# Tuning an antibody Fv against an Actinomycetospora helical bundle

The target is an Actinomycetospora protein containing a three-helix bundle dimerization domain, and the sequence may cover only one domain. The site spans helical surfaces and a connecting loop, mixing hydrophobic and charged side chains.

Target sequence: MGGFSQQSANALHDVAERLVSRYGAHDDGRAAQIRRTVDAEAERFQDASVHAFVPILVERAVRGRLETGPRPDEVA

Starting Fv: VH: QVQLVESGPEMRKPGESLKISCKTSGYNFKHNSIAWVRQLPGKGLQWMGIISPLLGLTRYHPSVQGHVTMSTDSSLTTAYLQWSSLKASDTGIYYCARDSDYPDEDIVFDSWGQGTLVTVSS VL: DIQLTQSPDSLAVSLGERATINCKSSQSLFYSYSKKNYLAWYQHKSGQPPKLLFFWASTRESGVSDRFSGSGSGTDFTLTIDNLQAEDVALYYCQHSYGGSINFGQGTKLEIK

Predicted complex (target, then binder):
Amino acid sequence: MGGFSQQSANALHDVAERLVSRYGAHDDGRAAQIRRTVDAEAERFQDASVHAFVPILVERAVRGRLETGPRPDEVA
Amino acid sequence: QVQLVESGPEMRKPGESLKISCKTSGYNFKHNSIAWVRQLPGKGLQWMGIISPLLGLTRYHPSVQGHVTMSTDSSLTTAYLQWSSLKASDTGIYYCARDSDYPDEDIVFDSWGQGTLVTVSS
Amino acid sequence: DIQLTQSPDSLAVSLGERATINCKSSQSLFYSYSKKNYLAWYQHKSGQPPKLLFFWASTRESGVSDRFSGSGSGTDFTLTIDNLQAEDVALYYCQHSYGGSINFGQGTKLEIK
Repeated sequence: MGGFSQQSANALHDVAERLVSRYGAHDDGRAAQIRRTVDAEAERFQDASVHAFVPILVERAVRGRLETGPRPDEVA
Repeated sequence: QVQLVESGPEMRKPGESLKISCKTSGYNFKHNSIAWVRQLPGKGLQWMGIISPLLGLTRYHPSVQGHVTMSTDSSLTTAYLQWSSLKASDTGIYYCARDSDYPDEDIVFDSWGQGTLVTVSS
Repeated sequence: DIQLTQSPDSLAVSLGERATINCKSSQSLFYSYSKKNYLAWYQHKSGQPPKLLFFWASTRESGVSDRFSGSGSGTDFTLTIDNLQAEDVALYYCQHSYGGSINFGQGTKLEIK
């Protein structure tokens, strides 16, 4: 859970579910991928200095990945 | 070319409602958040809030929480700032500004509207 | 909440000379994860919208003259304008997005002496 409050964790869960609704294509595998991507981007903010904007910043980062595909260093 | 074009000047009396707009073009509207920043008479720039068009996420400055409402209409690529009851102290210039999708982990405003003058007086 | 205090409130500088504007934050703006200082600078000319000059304290936005430079770290930041030109007359603001809000400094008015 890092440096996040319960309210911040709830907000990130809501971001993940809204992104799943928009990009998940009713596919459990894609939905799980989106949720993992939200968690991964949220790790960038565990030093609590920007907590008020974390949901907006995570949405921005995850949307970018979903529309441009995996970055070269993320291909397994 | 990214453009943010705001609605024209407004004159109102205290207690009246008002909705001003920020029409965007030159980019995908859902890709960037829109902030509202005001300049009150004799003061500098004050951030009022930010809204994400994709998910409707919002964050308001505490000094305007409950006093203003931000919204967007993606079909019109337009952001709005709205008061249900204006005060004389709301007189000022209101800018919309686009949150850049860079730098990572930061909010900076890379494109701005021309400003909307709002005058509230008896 | 993190306050930004600029100094001076106004200054007058001769054409061709150097202008120096300082911004001090009440807390560090250094983000240890990214190793960046999260401070931006804007120019606000009369009758125009604000224009982004720098982000990450020292990274110049595209289209900004190399006469401008940003520097500093932690709590102390500086915007420097070399070889001052008439078109540089403006209000200048620093800005952060740290803590619970986005804040601007109070602004610094730059005039030609």

Every structure and effect on binding described here comes from computation, with no experiment behind it. Antibody residues carry H: or L: for the heavy or light chain and are numbered sequentially along each; target residues have no prefix.

## Design 1

H:S33D/H:S52N/H:L54I makes predicted affinity much lower than at the start. In the starting CDR-H2, H:Ser52 hydrogen-bonds to Glu59, and H:Leu54 lies against Arg22, Glu59 and Arg63. Reshaping both may spoil that fit, but the variant cannot be placed reliably.

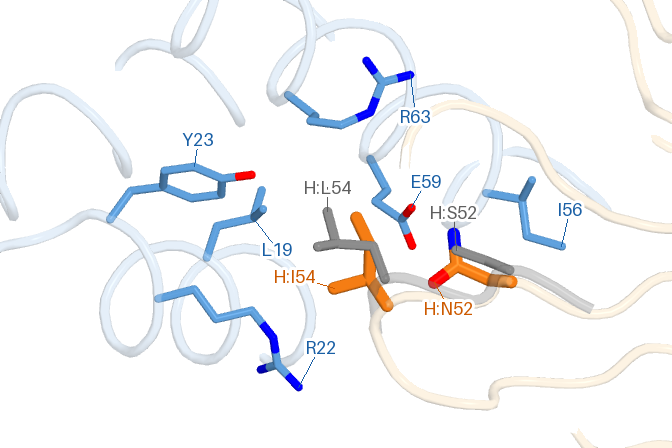
H:L54I and H:S52N overlaid on the earlier pose near Arg22, Glu59 and Arg63, with old side chains gray, new ones orange and target residues blue. In every panel, a dashed line is a polar contact in that particular model; the description keeps to bonds found in a majority of the models.

## Design 2

With H:L55Y/L:Y33R/L:S101R, predicted affinity is much lower. H:Leu55 normally nestles among Val15, Arg18, Leu19, Arg22 and Glu59, while L:Tyr33 rests on Arg44. No dependable pose emerges, though an arginine facing Arg44 could be repelled.

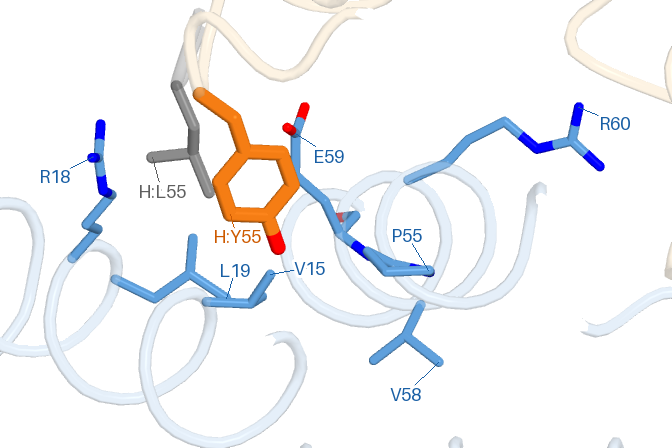
H:L55Y on the earlier pose, near Val15, Arg18 and Leu19.

## Design 3

H:I50R/H:I107L/L:Y31F lowers predicted affinity sharply. Both original isoleucines touch Phe53, so arginine would bring charge into a hydrophobic contact. Phenylalanine also lacks the hydroxyl with which L:Tyr31 probably bonds to the Arg44 backbone. The new geometry is uncertain.

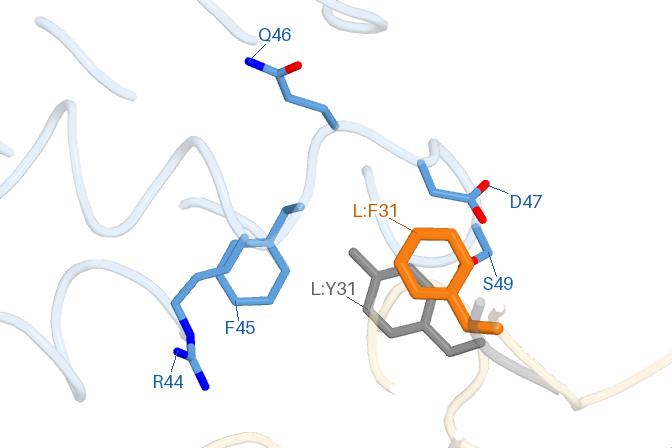
L:Y31F on the earlier pose, beside Arg44 and Asp47.

## Design 4

For H:L55S/L:Y31V/L:S32K, predicted affinity is lower. The model settles on no clear arrangement, but the smaller side chains presumably give up much of the packing of H:Leu55 around Leu19 and of L:Tyr31 against Asp47.

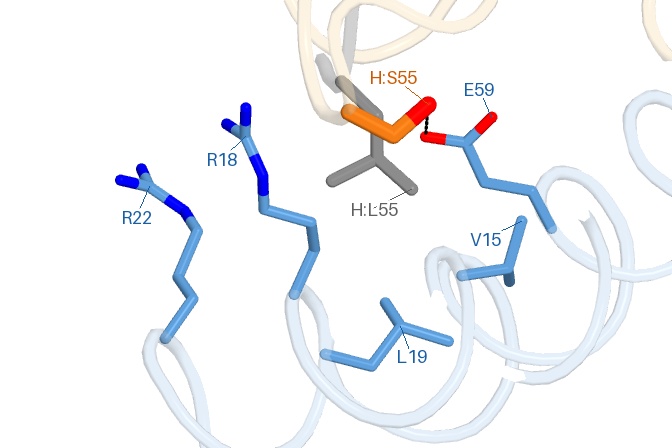
H:L55S with Val15, Leu19 and Arg22.

## Design 5

H:E105D gives higher predicted affinity and becomes the running best. The shorter CDR-H3 acid keeps its contact with Phe45 but loses the salt bridge to Arg44. Elsewhere, H:Ile50 gains Ile56, H:Asp101 leaves Arg60, and L:Tyr31 shifts from Arg44 and Asp47 to Val50 and His51. The benefit may lie in this resettling, since the local contacts do not explain it.

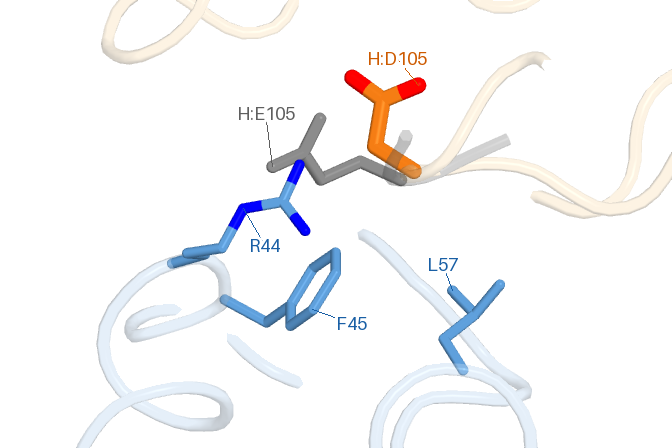
H:E105D with Arg44, Phe45 and Leu57.

## Design 6

Adding H:S100T/H:I107R/L:Y98W leaves predicted affinity far lower. In the running best, H:Ser100 makes a backbone hydrogen bond with Arg60, H:Ile107 touches Phe53, and L:Tyr98 meets Val50 and His51. Charge beside Phe53 is a plausible cost, with no trustworthy pose to confirm it.

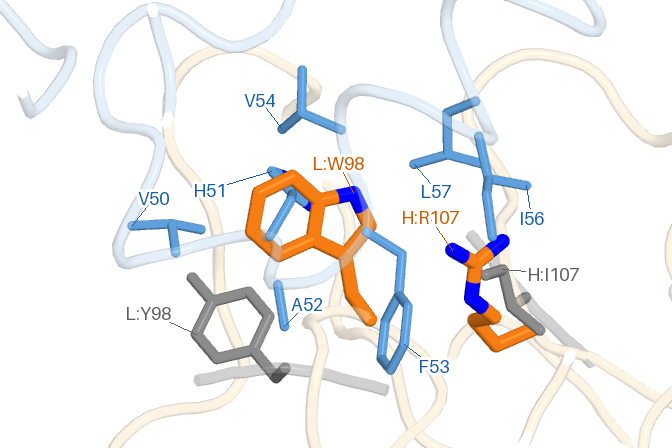
L:Y98W and H:I107R on the earlier pose, near His51, Phe53 and Leu57.

## Design 7

H:L55R alone makes predicted affinity much lower. The complex is poorly defined, but arginine would put positive charge between Arg18 and Arg22, in a spot where leucine offers Val15 and Leu19 a hydrophobic partner.

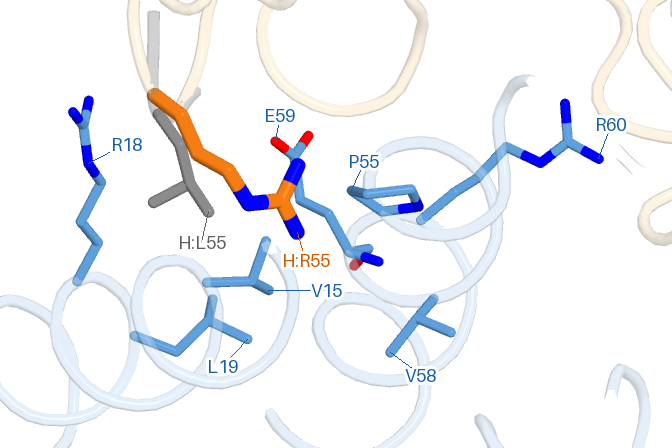
H:L55R on the earlier pose, near Val15, Arg18 and Leu19.

## Design 8

With H:L55I/H:D99E/L:S97G, predicted affinity falls steeply. Isoleucine moves the branch point of a well-packed leucine, glutamate lengthens the acid paired with Arg60, and glycine removes a side chain touching Phe53. Without a reliable structure, any of these could be responsible.

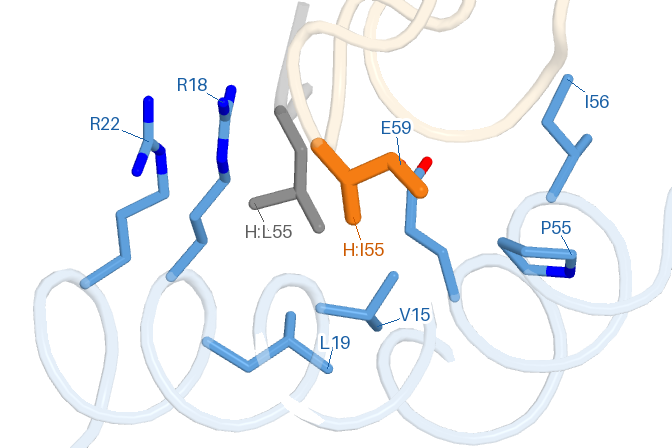
H:L55I on the earlier pose, among Leu19, Arg22 and Glu59.

## Design 9

H:G56Y/H:D105S/L:Y38P yields much lower predicted affinity. Beforehand, H:Gly56 only grazes Arg18, H:Asp105 contacts Phe45, and L:Tyr38 contacts His51. Replacing a glycine and introducing a proline may distort the loops, although the variant's placement is unresolved.

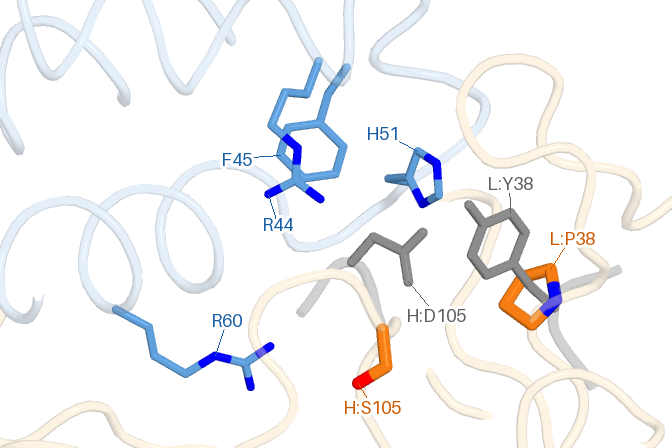
H:D105S and L:Y38P on the earlier pose, near Phe45 and His51.

## Design 10

H:L55F/H:R59I/L:Y98W raises predicted affinity, and all three mutations carry forward. H:Phe55 loses Val15 but still meets Arg18, Leu19, Arg22 and Glu59, where a flat ring can suit both leucine and arginine neighbors. H:Ile59 trades a hydrogen bond to the Ala52 backbone for packing against Ile56, while keeping Phe53. L:Trp98 retains His51 but not Val50.

Better hydrophobic fit may outweigh the losses nearby, where H:Leu54 gives up its backbone bond to Arg22 and H:Leu57 leaves Val15 and Glu59.

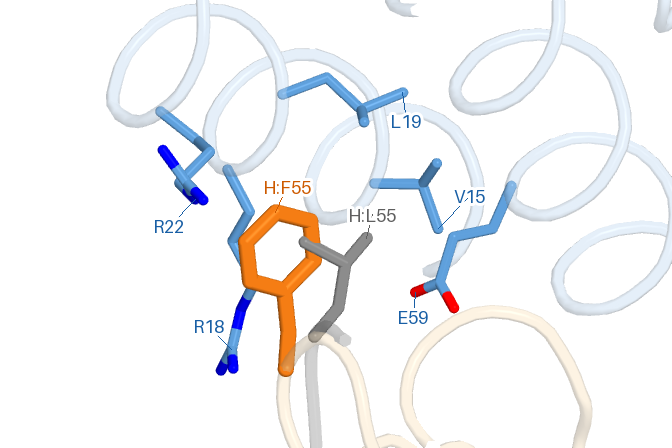
H:L55F with Arg18, Leu19, Arg22 and Glu59.

## Design 11

After H:S52A/H:L54A/L:S101V, predicted affinity is far lower. H:Ala52 touches Ile56 but cannot make serine's hydrogen bond to Glu59, and H:Ala54 no longer reaches Glu59 or Arg63. H:Phe55 also slips from Leu19 and Arg22 toward Val15, suggesting that its neighbors help seat it. L:Val101, like the serine, only brushes Phe53.

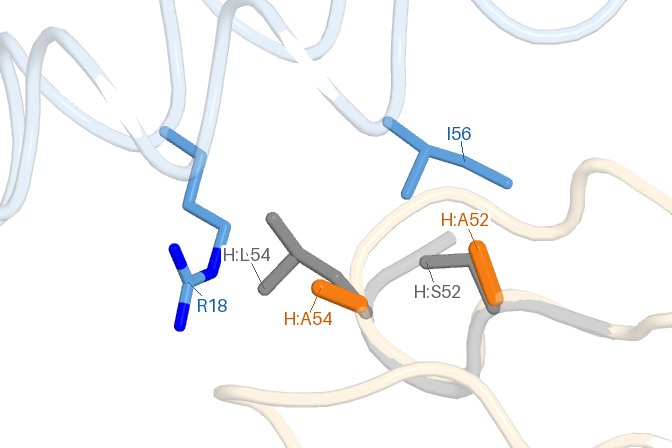
H:L54A and H:S52A near Arg18 and Ile56, with the old binder overlaid on the new pose.

## Design 12

H:L54D/H:P103D/L:I102L lowers predicted affinity greatly. H:Asp54 gains salt bridges to Arg22 and Arg63, but sits close to the like-charged Glu59, which leucine packed against. H:His31 also loses Arg63, and H:Asp104 switches its salt bridge from Arg44 to Arg60. The other two mutations preserve their contacts, so the acid beside Glu59 is the likeliest suspect.

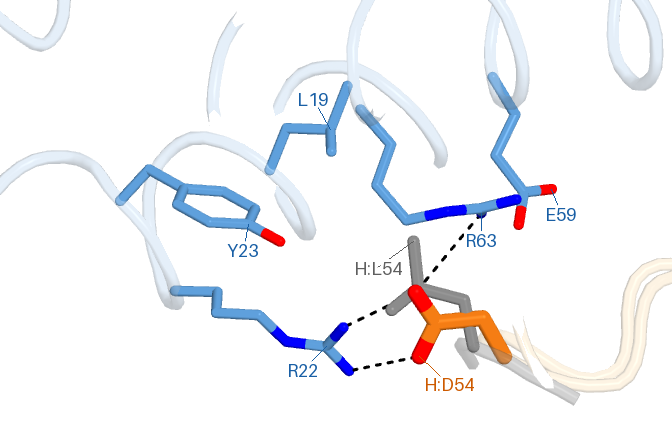
H:L54D with Arg22, Glu59 and Arg63.

## Design 13

H:D99S leaves predicted affinity essentially unchanged and is not kept. The salt bridge to Arg60 disappears, as does the backbone bond between H:Phe55 and Arg18. The bridge apparently contributes little net benefit, perhaps because the CDR-H3 backbone also holds Arg60.

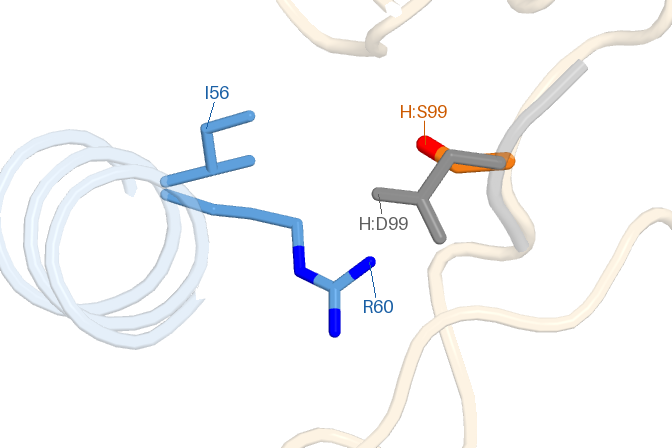
H:D99S with Ile56 and Arg60.

## Design 14

For H:S100D/H:I107Q/L:G99A, predicted affinity is much lower. Both heavy-chain positions keep their contacts, though glutamine puts a polar group against Phe53 and Leu57. L:Ala99 loses glycine's main-chain hydrogen bonds to Val50 and Ala52, and L:Trp98 leaves His51. Even a methyl group may prevent the two backbones from pairing.

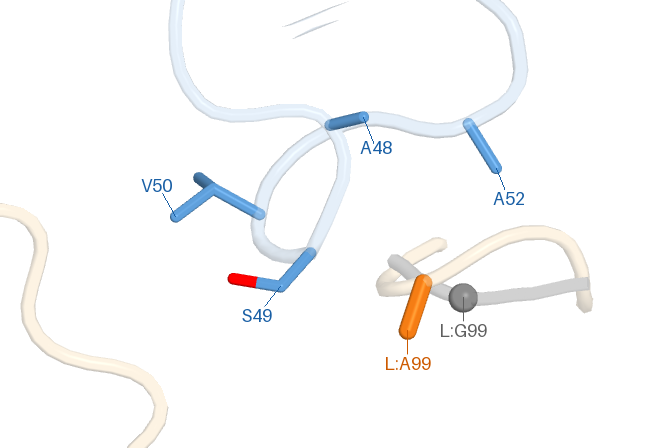
L:G99A with Ala48, Ser49, Val50 and Ala52.

## Design 15

The reversion H:F55L makes predicted affinity much lower. Leucine contacts Val15, Ile56 and Glu59 but loses the ring's packing against Arg18, Leu19 and Arg22. The loop loosens too: H:Ser52 loses its bond to Glu59, H:Leu54 leaves Arg63, and H:Leu57 leaves Pro55. This single mutation isolates the value of phenylalanine in the current background.

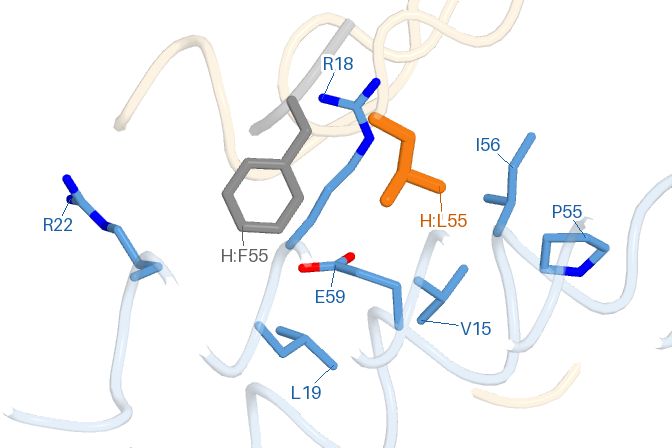
H:F55L with Val15, Leu19, Arg22 and Ile56.

## Design 16

With L:Y33I/L:Y38F/L:G100L, predicted affinity is higher, giving a new running best. Neither tyrosine has a persistent target contact beforehand. L:Ile33 now rests against Asp47, while L:Phe38 still makes none. L:Leu100 reaches Val50, where glycine merely skimmed Ala52. H:Asp104 gains a backbone bond to Arg60 as H:Phe55 loses its own to Arg18. Added packing along the target loop plausibly explains the gain, but no mutation is tested alone.

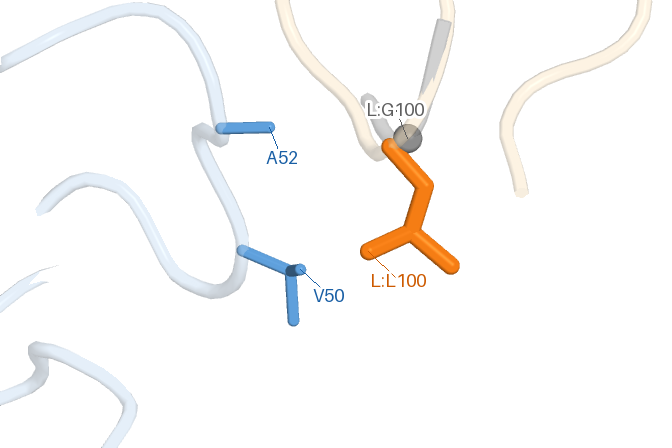
L:G100L with Val50 and Ala52.

## Design 17

H:S52T/H:D99R/H:I107R sends predicted affinity far lower. One arginine replaces the acid paired with Arg60, and the other replaces the isoleucine against Phe53 and Leu57. Repulsion and buried charge are reasonable guesses, as is threonine disturbing the Glu59 hydrogen bond, but no convincing pose is found.

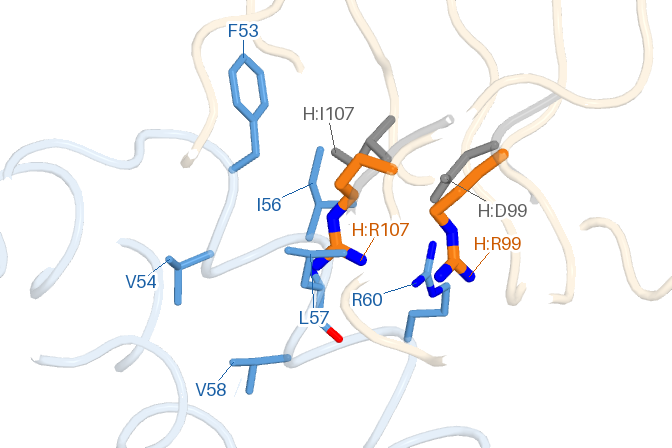
H:I107R and H:D99R on the earlier pose, near Phe53, Leu57 and Arg60.

## Design 18

L:Y31K/L:S97A/L:I102E gives much lower predicted affinity. L:Tyr31 lies along Arg44, Phe45, Asp47 and Ala48 and hydrogen-bonds to the backbone there; lysine keeps only packing against Asp47. L:Glu102 loses isoleucine's contact with Phe53, while L:Ala97 stays peripheral. CDR-H3 also loses its Arg44 salt bridge and Phe45 contact. Losing the ring and the hydrophobic side chain probably both matter.

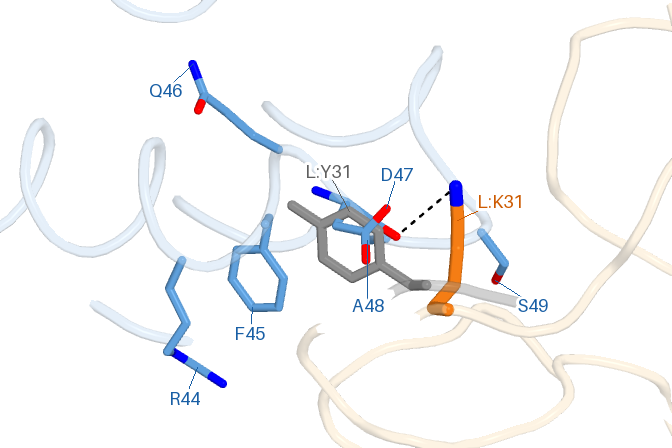
L:Y31K with Arg44, Phe45, Asp47 and Ala48.

## What this target wants

The overall best is design 16, whose predicted affinity is much higher than at the start. It carries H:L55F/H:R59I/H:E105D/L:Y33I/L:Y38F/L:Y98W/L:G100L, and its interface is confidently modelled.

Final Fv: VH: QVQLVESGPEMRKPGESLKISCKTSGYNFKHNSIAWVRQLPGKGLQWMGIISPLFGLTIYHPSVQGHVTMSTDSSLTTAYLQWSSLKASDTGIYYCARDSDYPDDDIVFDSWGQGTLVTVSS VL: DIQLTQSPDSLAVSLGERATINCKSSQSLFYSISKKNFLAWYQHKSGQPPKLLFFWASTRESGVSDRFSGSGSGTDFTLTIDNLQAEDVALYYCQHSWGLSINFGQGTKLEIK

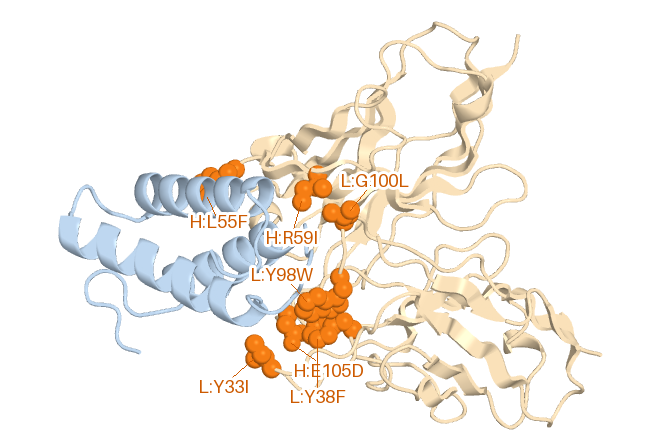
The final complex, with the target pale blue, the binder pale orange and side chains that differ from the start as orange spheres.

The predictions favor a hydrophobic surround for Phe53, Ile56 and Leu57, built from H:Trp47, H:Ile50, H:Leu57, H:Ile59, H:Ile107 and L:Ile102. In CDR-H2, they favor the H:Phe55 ring against Arg18, Leu19 and Arg22, supported by nonpolar H:Leu54 and the small hydrogen-bond donor H:Ser52 at Glu59.

CDR-H3 holds Arg60 through backbone bonds, so the H:Asp99 charge appears dispensable, and the shorter H:Asp105 is preferred to glutamate beside Phe45. Along the target loop, the favored combination is aromatic L:Tyr31 and L:Trp98, aliphatic L:Ile33 and L:Leu100, and L:Gly99 for close backbone approach.

The predictions argue against arginine or a return to leucine at H:Phe55. Less directly, because those mutations come in groups, they discourage charged or polar substitutions around Phe53, an acid beside Glu59, and trimming the CDR-H2 side chains.